Scientist: The target is an NAD(P)-binding domain-containing protein from Limosilactobacillus.

Target sequence: MKYMVTGATGHLGQHVVKQLSKLISPDNIRVGVHNPAKASQFKDAGYEIAAIDYYDVAKMTAAFSGIDVVIYIPSITYLVKDRIDEFENSLTAMFKADVHNLVDVSFISAKIALKPSPM

Starting nanobody, numbered sequentially like the target: EVQLVESGGGLVQPGRSLTLSCAASGFTIDNFIMGWYRQAPGKQRELVAAIGRRRTLYADSVKGRFTISRDNAKNSIYLQMNSLRPEDTALYYCAAFGILQPRLSSYWGQGTQVTVSS

Predicted structure:
Amino acid sequence: MKYMVTGATGHLGQHVVKQLSKLISPDNIRVGVHNPAKASQFKDAGYEIAAIDYYDVAKMTAAFSGIDVVIYIPSITYLVKDRIDEFENSLTAMFKADVHNLVDVSFISAKIALKPSPM
Amino acid sequence: EVQLVESGGGLVQPGRSLTLSCAASGFTIDNFIMGWYRQAPGKQRELVAAIGRRRTLYADSVKGRFTISRDNAKNSIYLQMNSLRPEDTALYYCAAFGILQPRLSSYWGQGTQVTVSS
Repeated sequence: MKYMVTGATGHLGQHVVKQLSKLISPDNIRVGVHNPAKASQFKDAGYEIAAIDYYDVAKMTAAFSGIDVVIYIPSITYLVKDRIDEFENSLTAMFKADVHNLVDVSFISAKIALKPSPM
Repeated sequence: EVQLVESGGGLVQPGRSLTLSCAASGFTIDNFIMGWYRQAPGKQRELVAAIGRRRTLYADSVKGRFTISRDNAKNSIYLQMNSLRPEDTALYYCAAFGILQPRLSSYWGQGTQVTVSS
């Protein structure tokens, strides 16, 4: 099962990747980052790296290729409208890439099924 | 209490049309991405169509035949299904996906059966 963490360079994203790596081998974890040049610590640790732009659905679709589970970390924007727009774009890309599950970081035990039922 | 209630399913002959409806209660759909999924016996649930504030998305198998629409004033979405085929036979589910601070939310309906058979 292959995982993507979408905001991996932020404080919360680094924590999520660290916790996930206790359960999942790094070669099954793709880290999504805005600037790959700032992601050398992840490359050195053996993670796959993909560039994520919450306003580029085609780029995100490519970044989600082969991913079973997306752990979504919202951007640090203070406008609610922008956060809704970013989520709409991200979910559209997840649908196009046939991503099976979406996980809310704030409630890591809570899972939103995009294909199988979360029951 | 949040509910999504699908209606409009039934038995129809190939080549005919149906309109599915999904009424939401307990939340407003305005800022949610709404979708139709279907599950045929022995298959995984698959996305049929999705509609957000700005975008629509269709499965390749239904493009040109199915149309998703939303009516925020009625808190409802619809699926117009034209040129129905036996392979469109499935249980059709309404779903809603949104971001509420700080969490993601999903809601699912109980499903409405569509059967396309001669």

All structures and effects of edits here are computed predictions, not measurements.

What does G52K+R53K do to the binder?

Colleague: Predicted binding is weaker than for the starting design, our template until a mutant beats it. In CDR2, binder Gly52 grazes target Glu88, while binder Arg53 makes a backbone hydrogen bond to that glutamate and a salt bridge with target Asp85. The mutant has no reliable pose. Lysine keeps arginine's charge, so crowding at 52 seems the likelier problem.

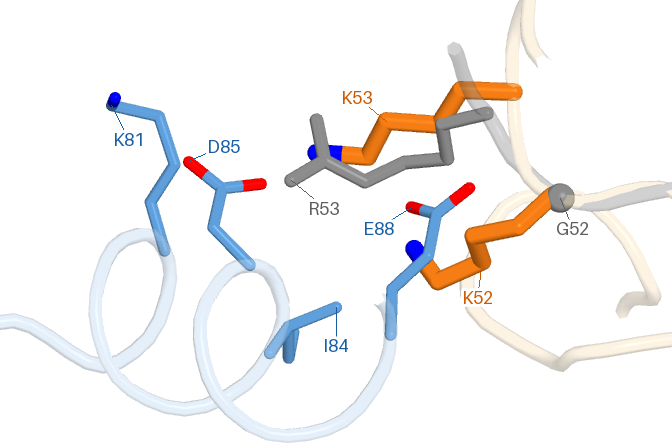
G52K+R53K overlaid on the template pose near target Asp85 and Glu88, with old side chains gray, new ones orange and target residues blue. These views use one predicted model apiece and draw its polar contacts as dashes; only those that persist from model to model count as bonds in the text.

Scientist: What about reversing the charge with R53E?

Colleague: That is expected to hurt. The new contacts are uncertain, but glutamate would bring a negative charge toward target Asp85 and Glu88, where arginine offers a positive one. Repulsion from this acidic stretch of helix is a reasonable inference.

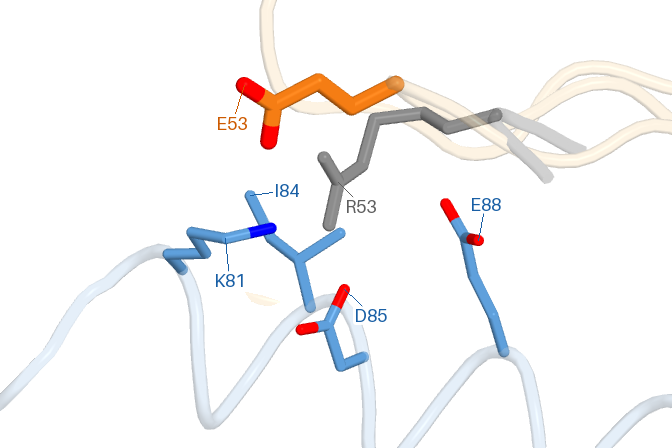
R53E beside target Lys81, Asp85 and Glu88.

Scientist: How does I33D+R55Y+L104A fare?

Colleague: Computed binding goes down. In the template, Ile33 in CDR1 rests against target Phe87, Glu88 and Leu91, and Arg55 in CDR2 hydrogen-bonds to target Glu88 and Asn89. Leu104 in CDR3 nestles among target Tyr72, Phe87, Leu102 and Asp104. Burying an aspartate or shortening the leucine could spoil hydrophobic packing, but the mutant cannot be placed confidently and no edit is isolated.

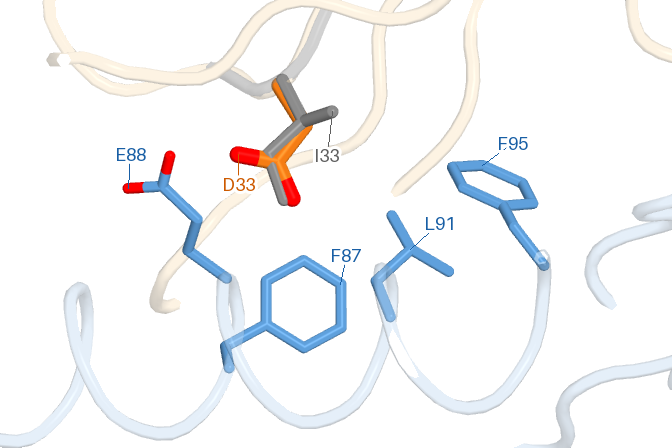
I33D overlaid on the template pose near target Phe87, Glu88 and Leu91.

Scientist: And R53Q+R103L+L104R?

Colleague: It is inferior by the score, with no dependable pose. Glutamine cannot keep the salt bridge to target Asp85, and leucine replaces a CDR3 arginine that leans on target Phe107. Binder Arg104 would also put a charge into a largely hydrophobic patch, which may be costly, though the three effects cannot be separated.

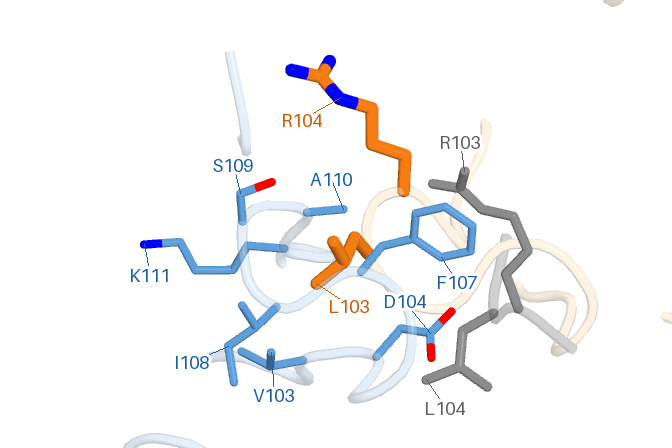
R103L+L104R overlaid on the template pose near target Asp104 and Phe107.

Scientist: What does G52N do by itself?

Colleague: It is predicted to be harmful. Binder Gly52 lies just within reach of target Glu88, and the asparagine's placement is uncertain. Glycine may suit this spot because there is little room for a side chain, or because the loop needs its unusual backbone freedom.

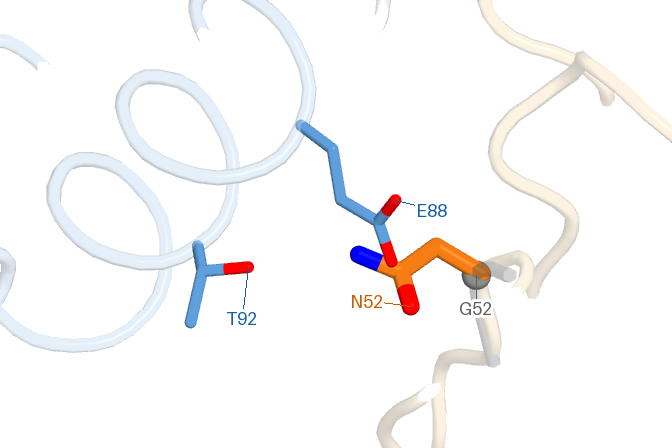
G52N overlaid on the template pose near target Glu88 and Thr92.

Scientist: What happens in CDR3 with P102K+R103W?

Colleague: Predicted binding is about the same, so the template stays. Binder Pro102 only brushes target Ser106, and binder Arg103 lies against target Phe107. Tolerance of such different side chains suggests that neither original residue is essential, although there is no trustworthy pose to show what the replacements do.

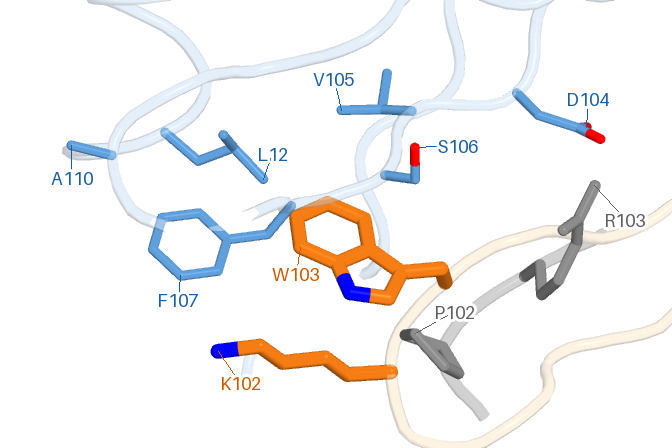
P102K+R103W beside target Ser106 and Phe107.

Scientist: How about G52K+R54Y+S106I?

Colleague: That combination is expected to hurt. Binder Arg54 forms a salt bridge with target Asp85 but also sits near the like charge of target Lys81, while binder Ser106 contacts target Ile112. The mutant's contacts are unresolved. Losing Gly52 again is a plausible cause, without clearing the other edits.

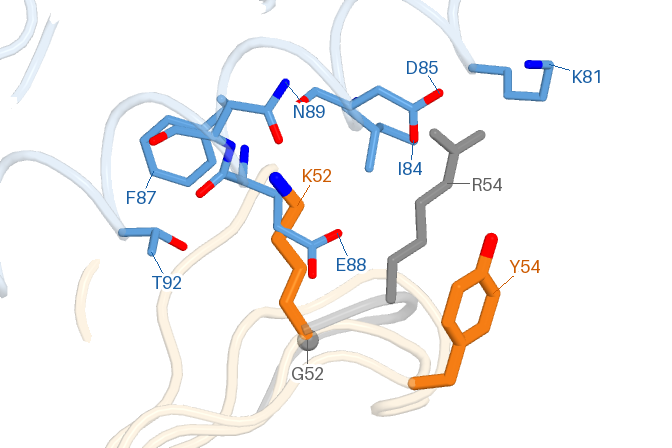
G52K+R54Y overlaid on the template pose near target Lys81, Asp85 and Glu88.

Scientist: What comes of R55N?

Colleague: Predicted binding is far stronger, and this mutant becomes the template. Like arginine, binder Asn55 makes a backbone hydrogen bond to target Glu88, hydrogen-bonds to target Asn89 and touches target Thr92. It adds further hydrogen bonding and packing with Glu88. Elsewhere, binder Leu57 gains contact with target Thr92, and binder Ile33 loses target Phe87. A short amide, able to donate and accept hydrogen bonds, seems to fit this helix more snugly than a long, flexible side chain.

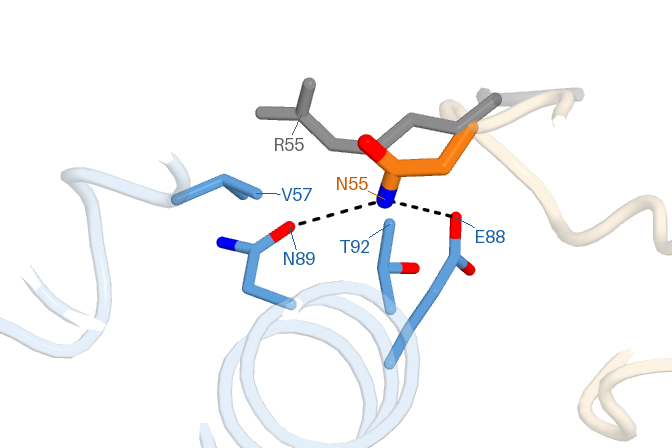
R55N beside target Glu88, Asn89 and Thr92.

Scientist: On that template, what does I33V+R54I+I99L do?

Colleague: Computed binding goes up, and all three edits carry forward. Binder Val33 keeps isoleucine's contacts with target Glu88 and Leu91. Binder Arg54 by now rests on target Asp85 without a salt bridge; isoleucine keeps that contact and the backbone hydrogen bond to Glu88, and packs against Glu88 too. In CDR3, Leu99 retains target Tyr72 and Phe87 and adds Pro74. Better shape matching may explain the gain, but no single edit can take the credit.

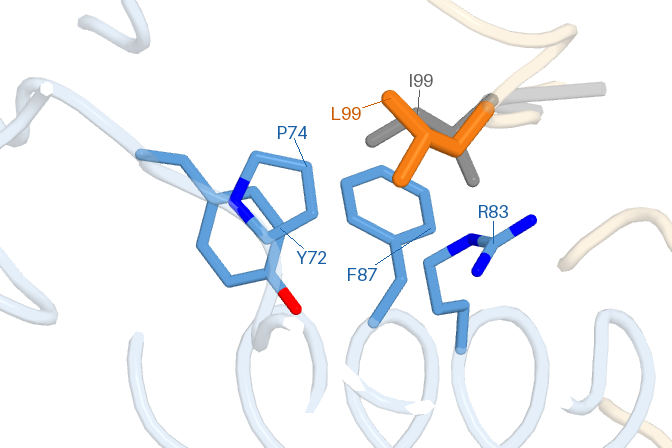
I99L beside target Tyr72, Pro74 and Phe87.

Scientist: And R103S?

Colleague: It is predicted to be harmless, with no gain to carry forward. In this template, binder Arg103 merely skims target Asp104, and serine has similarly faint contact with target Asp104 and Ser106. Binder Phe97 picks up target Phe87, but position 103 itself appears to contribute little.

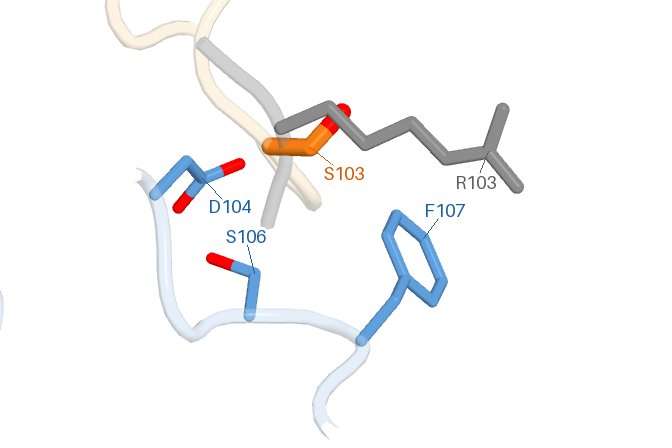
R103S beside target Asp104, Ser106 and Phe107.

Scientist: What is the result of G52N+L99I?

Colleague: Predicted binding is much weaker, and no reliable pose emerges. Restoring isoleucine might cost binder position 99 its contact with target Pro74, but earlier templates accommodate that residue. Suspicion falls more on G52N, next to target Glu88, since it is also unfavorable alone in the starting design.

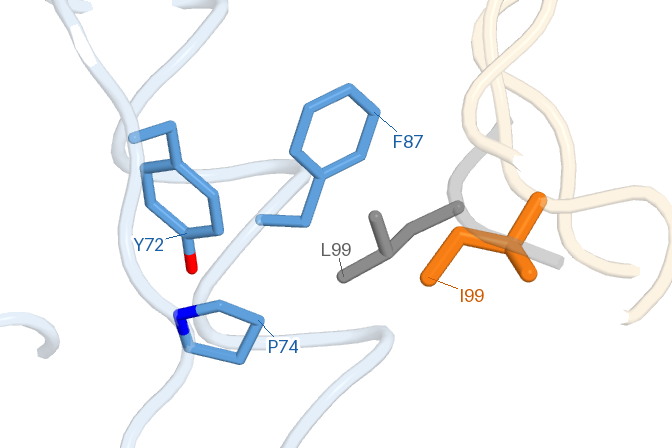
L99I overlaid on the template pose near target Tyr72, Pro74 and Phe87.

Scientist: What about aromatic rings in CDR2, with G52Y+N55F?

Colleague: That mutant is far inferior by the score. Binder Asn55 hydrogen-bonds to target Glu88, Asn89 and Thr92 in the template, and a phenylalanine side chain has no polar group for such bonds. Tyrosine also adds bulk where glycine has none. Either could disrupt the loop's fit, but the pose is too uncertain to tell.

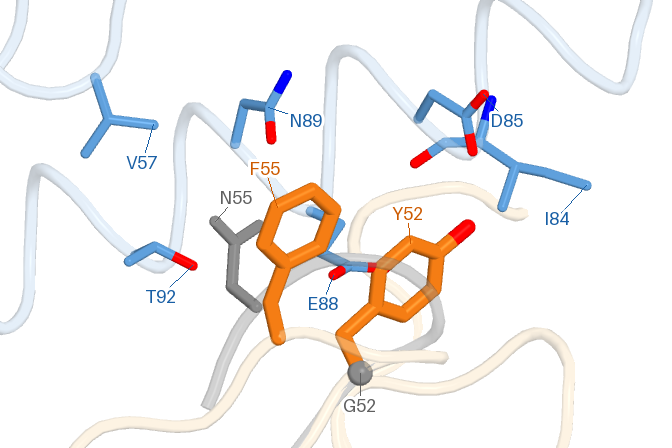
G52Y+N55F overlaid on the template pose near target Glu88, Asn89 and Thr92.

Scientist: How does G98A compare?

Colleague: Computed binding holds steady, and the template is unchanged. Glycine and alanine at this CDR3 position both make only glancing contact with target Phe87. Binder Phe97 loses target Phe95, yet the extra methyl group seems to be tolerated.

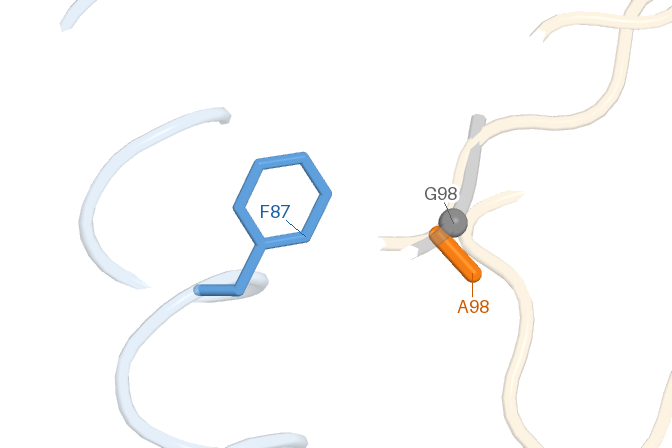
G98A beside target Phe87.

Scientist: And L104W?

Colleague: It is level by the score, so leucine stays. Tryptophan keeps the packing against target Phe87, Leu102 and Asp104 and reaches target Ser117, but gives up the backbone hydrogen bond to Asp104. The added surface may roughly offset that loss.

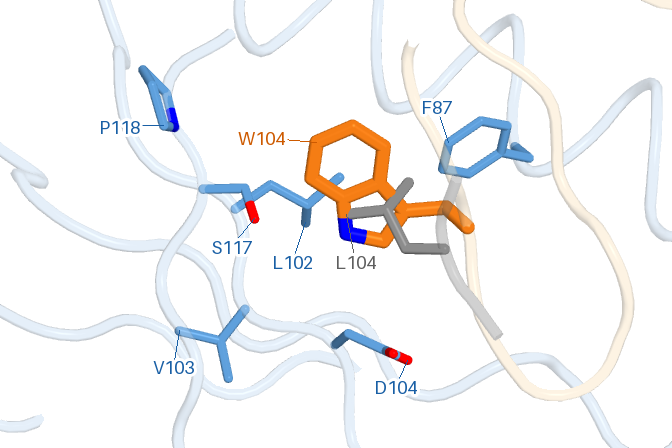
L104W beside target Phe87, Leu102, Asp104 and Ser117.

Scientist: What does G98A+P102R give?

Colleague: The pair is predicted to be helpful, and both edits enter the template. Binder Ala98 still only grazes target Phe87. Whereas binder Pro102 brushes target Asp104 and Ser106, arginine settles against target Pro74. Since G98A alone changes little, P102R probably drives the gain, perhaps with alanine's help. No salt bridge appears, so its reach may matter more than its charge.

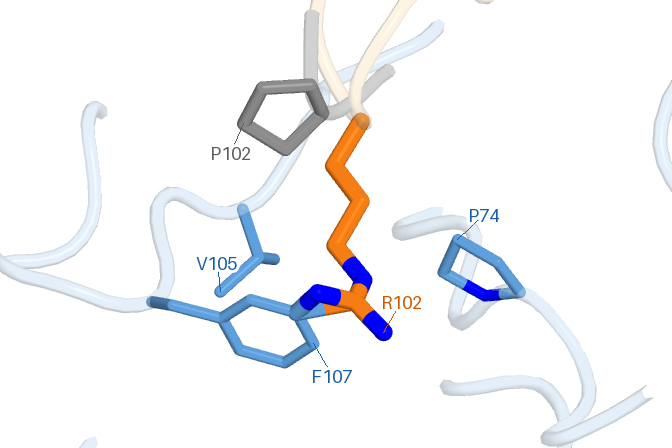
P102R beside target Pro74, Val105 and Phe107.

Scientist: How does R53N+R102W turn out?

Colleague: It is expected neither to help nor to hurt, so the template stands. Binder Asn53 keeps the backbone hydrogen bond to target Glu88, shedding both the salt bridge with target Asp85 and the like-charge encounter with target Lys81. Binder Trp102 keeps target Pro74 and adds Leu12 and Arg83. Each edit may be neutral, or their effects may cancel.

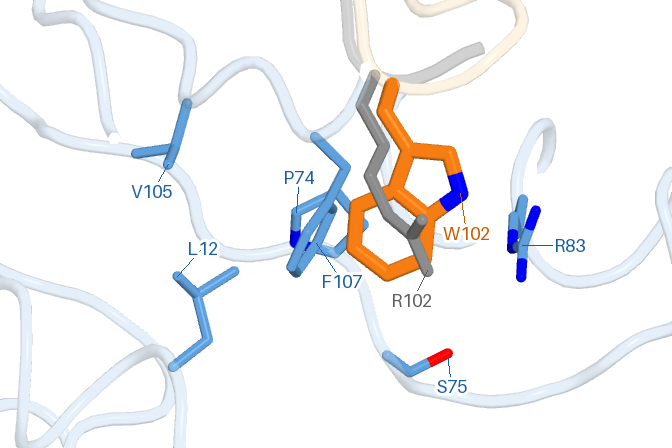
R102W beside target Leu12, Pro74 and Arg83.

Scientist: What about N55K+R102V?

Colleague: Computed binding goes down sharply, and the binder shifts position. Its Lys55 keeps a hydrogen bond to target Asn89 but loses asparagine's contacts with target Glu88 and Thr92. Binder Val102 swaps packing against target Pro74 for a hydrogen bond between their backbones. In CDR1, Asn31 leaves target Ile84, and Val33 trades target Glu88 and Leu91 for Phe87. Lysine may be too long here, though valine could share the blame.

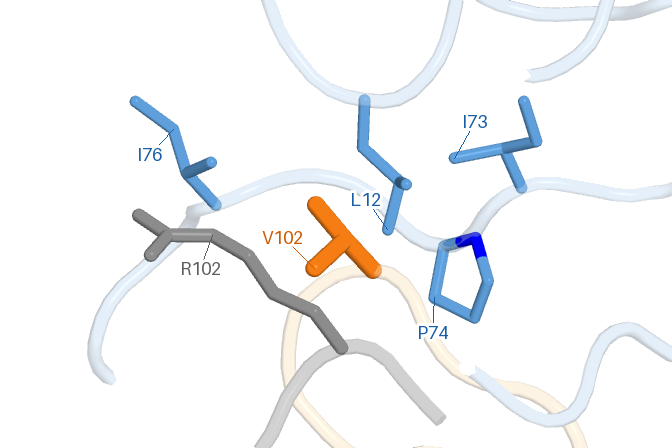
R102V near target Ile73 and Pro74, with the template overlaid on the mutant's pose.

Scientist: And N55R alone?

Colleague: It is predicted to be very harmful. Binder Arg55 forms a salt bridge with target Glu88 and hydrogen-bonds to target Asn89 and Thr92, but the backbone hydrogen bond to Glu88 disappears. The binder moves again and loses the same CDR1 contacts. A new salt bridge apparently cannot repay the disturbance to the wider interface.

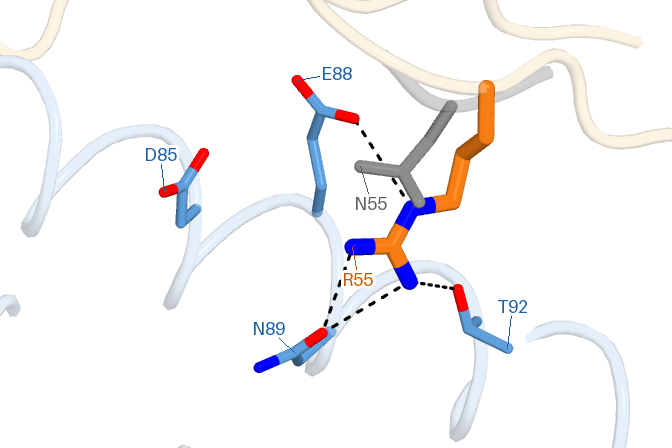
N55R near target Glu88, Asn89 and Thr92, with the template overlaid on the mutant's pose.

Scientist: Which design is best overall?

Colleague: The template carrying I33V+R54I+R55N+G98A+I99L+P102R. Its predicted binding is far stronger than the starting design's, and its interface is modelled with confidence.

Its sequence is: EVQLVESGGGLVQPGRSLTLSCAASGFTIDNFVMGWYRQAPGKQRELVAAIGRINTLYADSVKGRFTISRDNAKNSIYLQMNSLRPEDTALYYCAAFALLQRRLSSYWGQGTQVTVSS

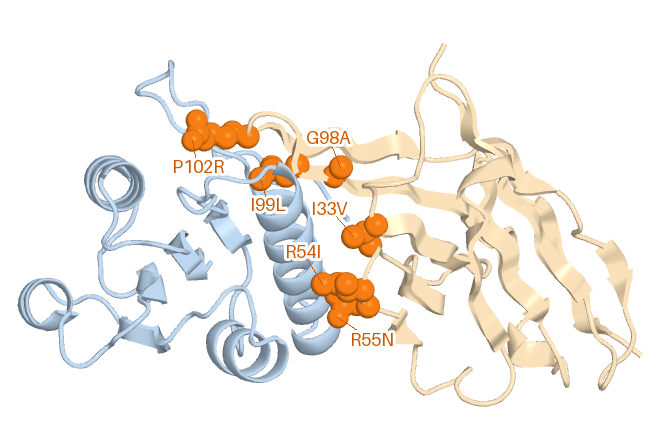
The whole final complex, with the target pale blue, the binder pale orange and side chains that differ from the start as orange spheres.

Scientist: So what does this target want from a binder?

Colleague: The predictions favor a CDR2 fitted closely to the target helix around Asp85, Glu88, Asn89 and Thr92. The clearest binder preferences are glycine at 52 and a short, hydrogen-bonding asparagine at 55. Positions 53 to 55 all make backbone hydrogen bonds to target Glu88. Arginine suits 53, where asparagine may also serve, and hydrophobic isoleucine fits 54.

Around that loop, they favor hydrophobic packing: binder Val33 and Phe97 on target Leu91, binder Leu47, Ala50 and Leu57 on target Phe95, and binder Tyr37, Phe97 and Trp108 on target Met119. In CDR3, leucine at 99 covers target Tyr72, Pro74 and Phe87, a large side chain at 102 reaches that same proline, and leucine or tryptophan fits 104. Binder position 103 is permissive, and 98 accepts glycine or alanine.

They argue against adding a side chain at binder position 52, an acid at 53, or a long basic residue at 55. More tentatively, since those edits come only in combinations, they disfavor aromatic rings at 55 and charges at 33 or 104.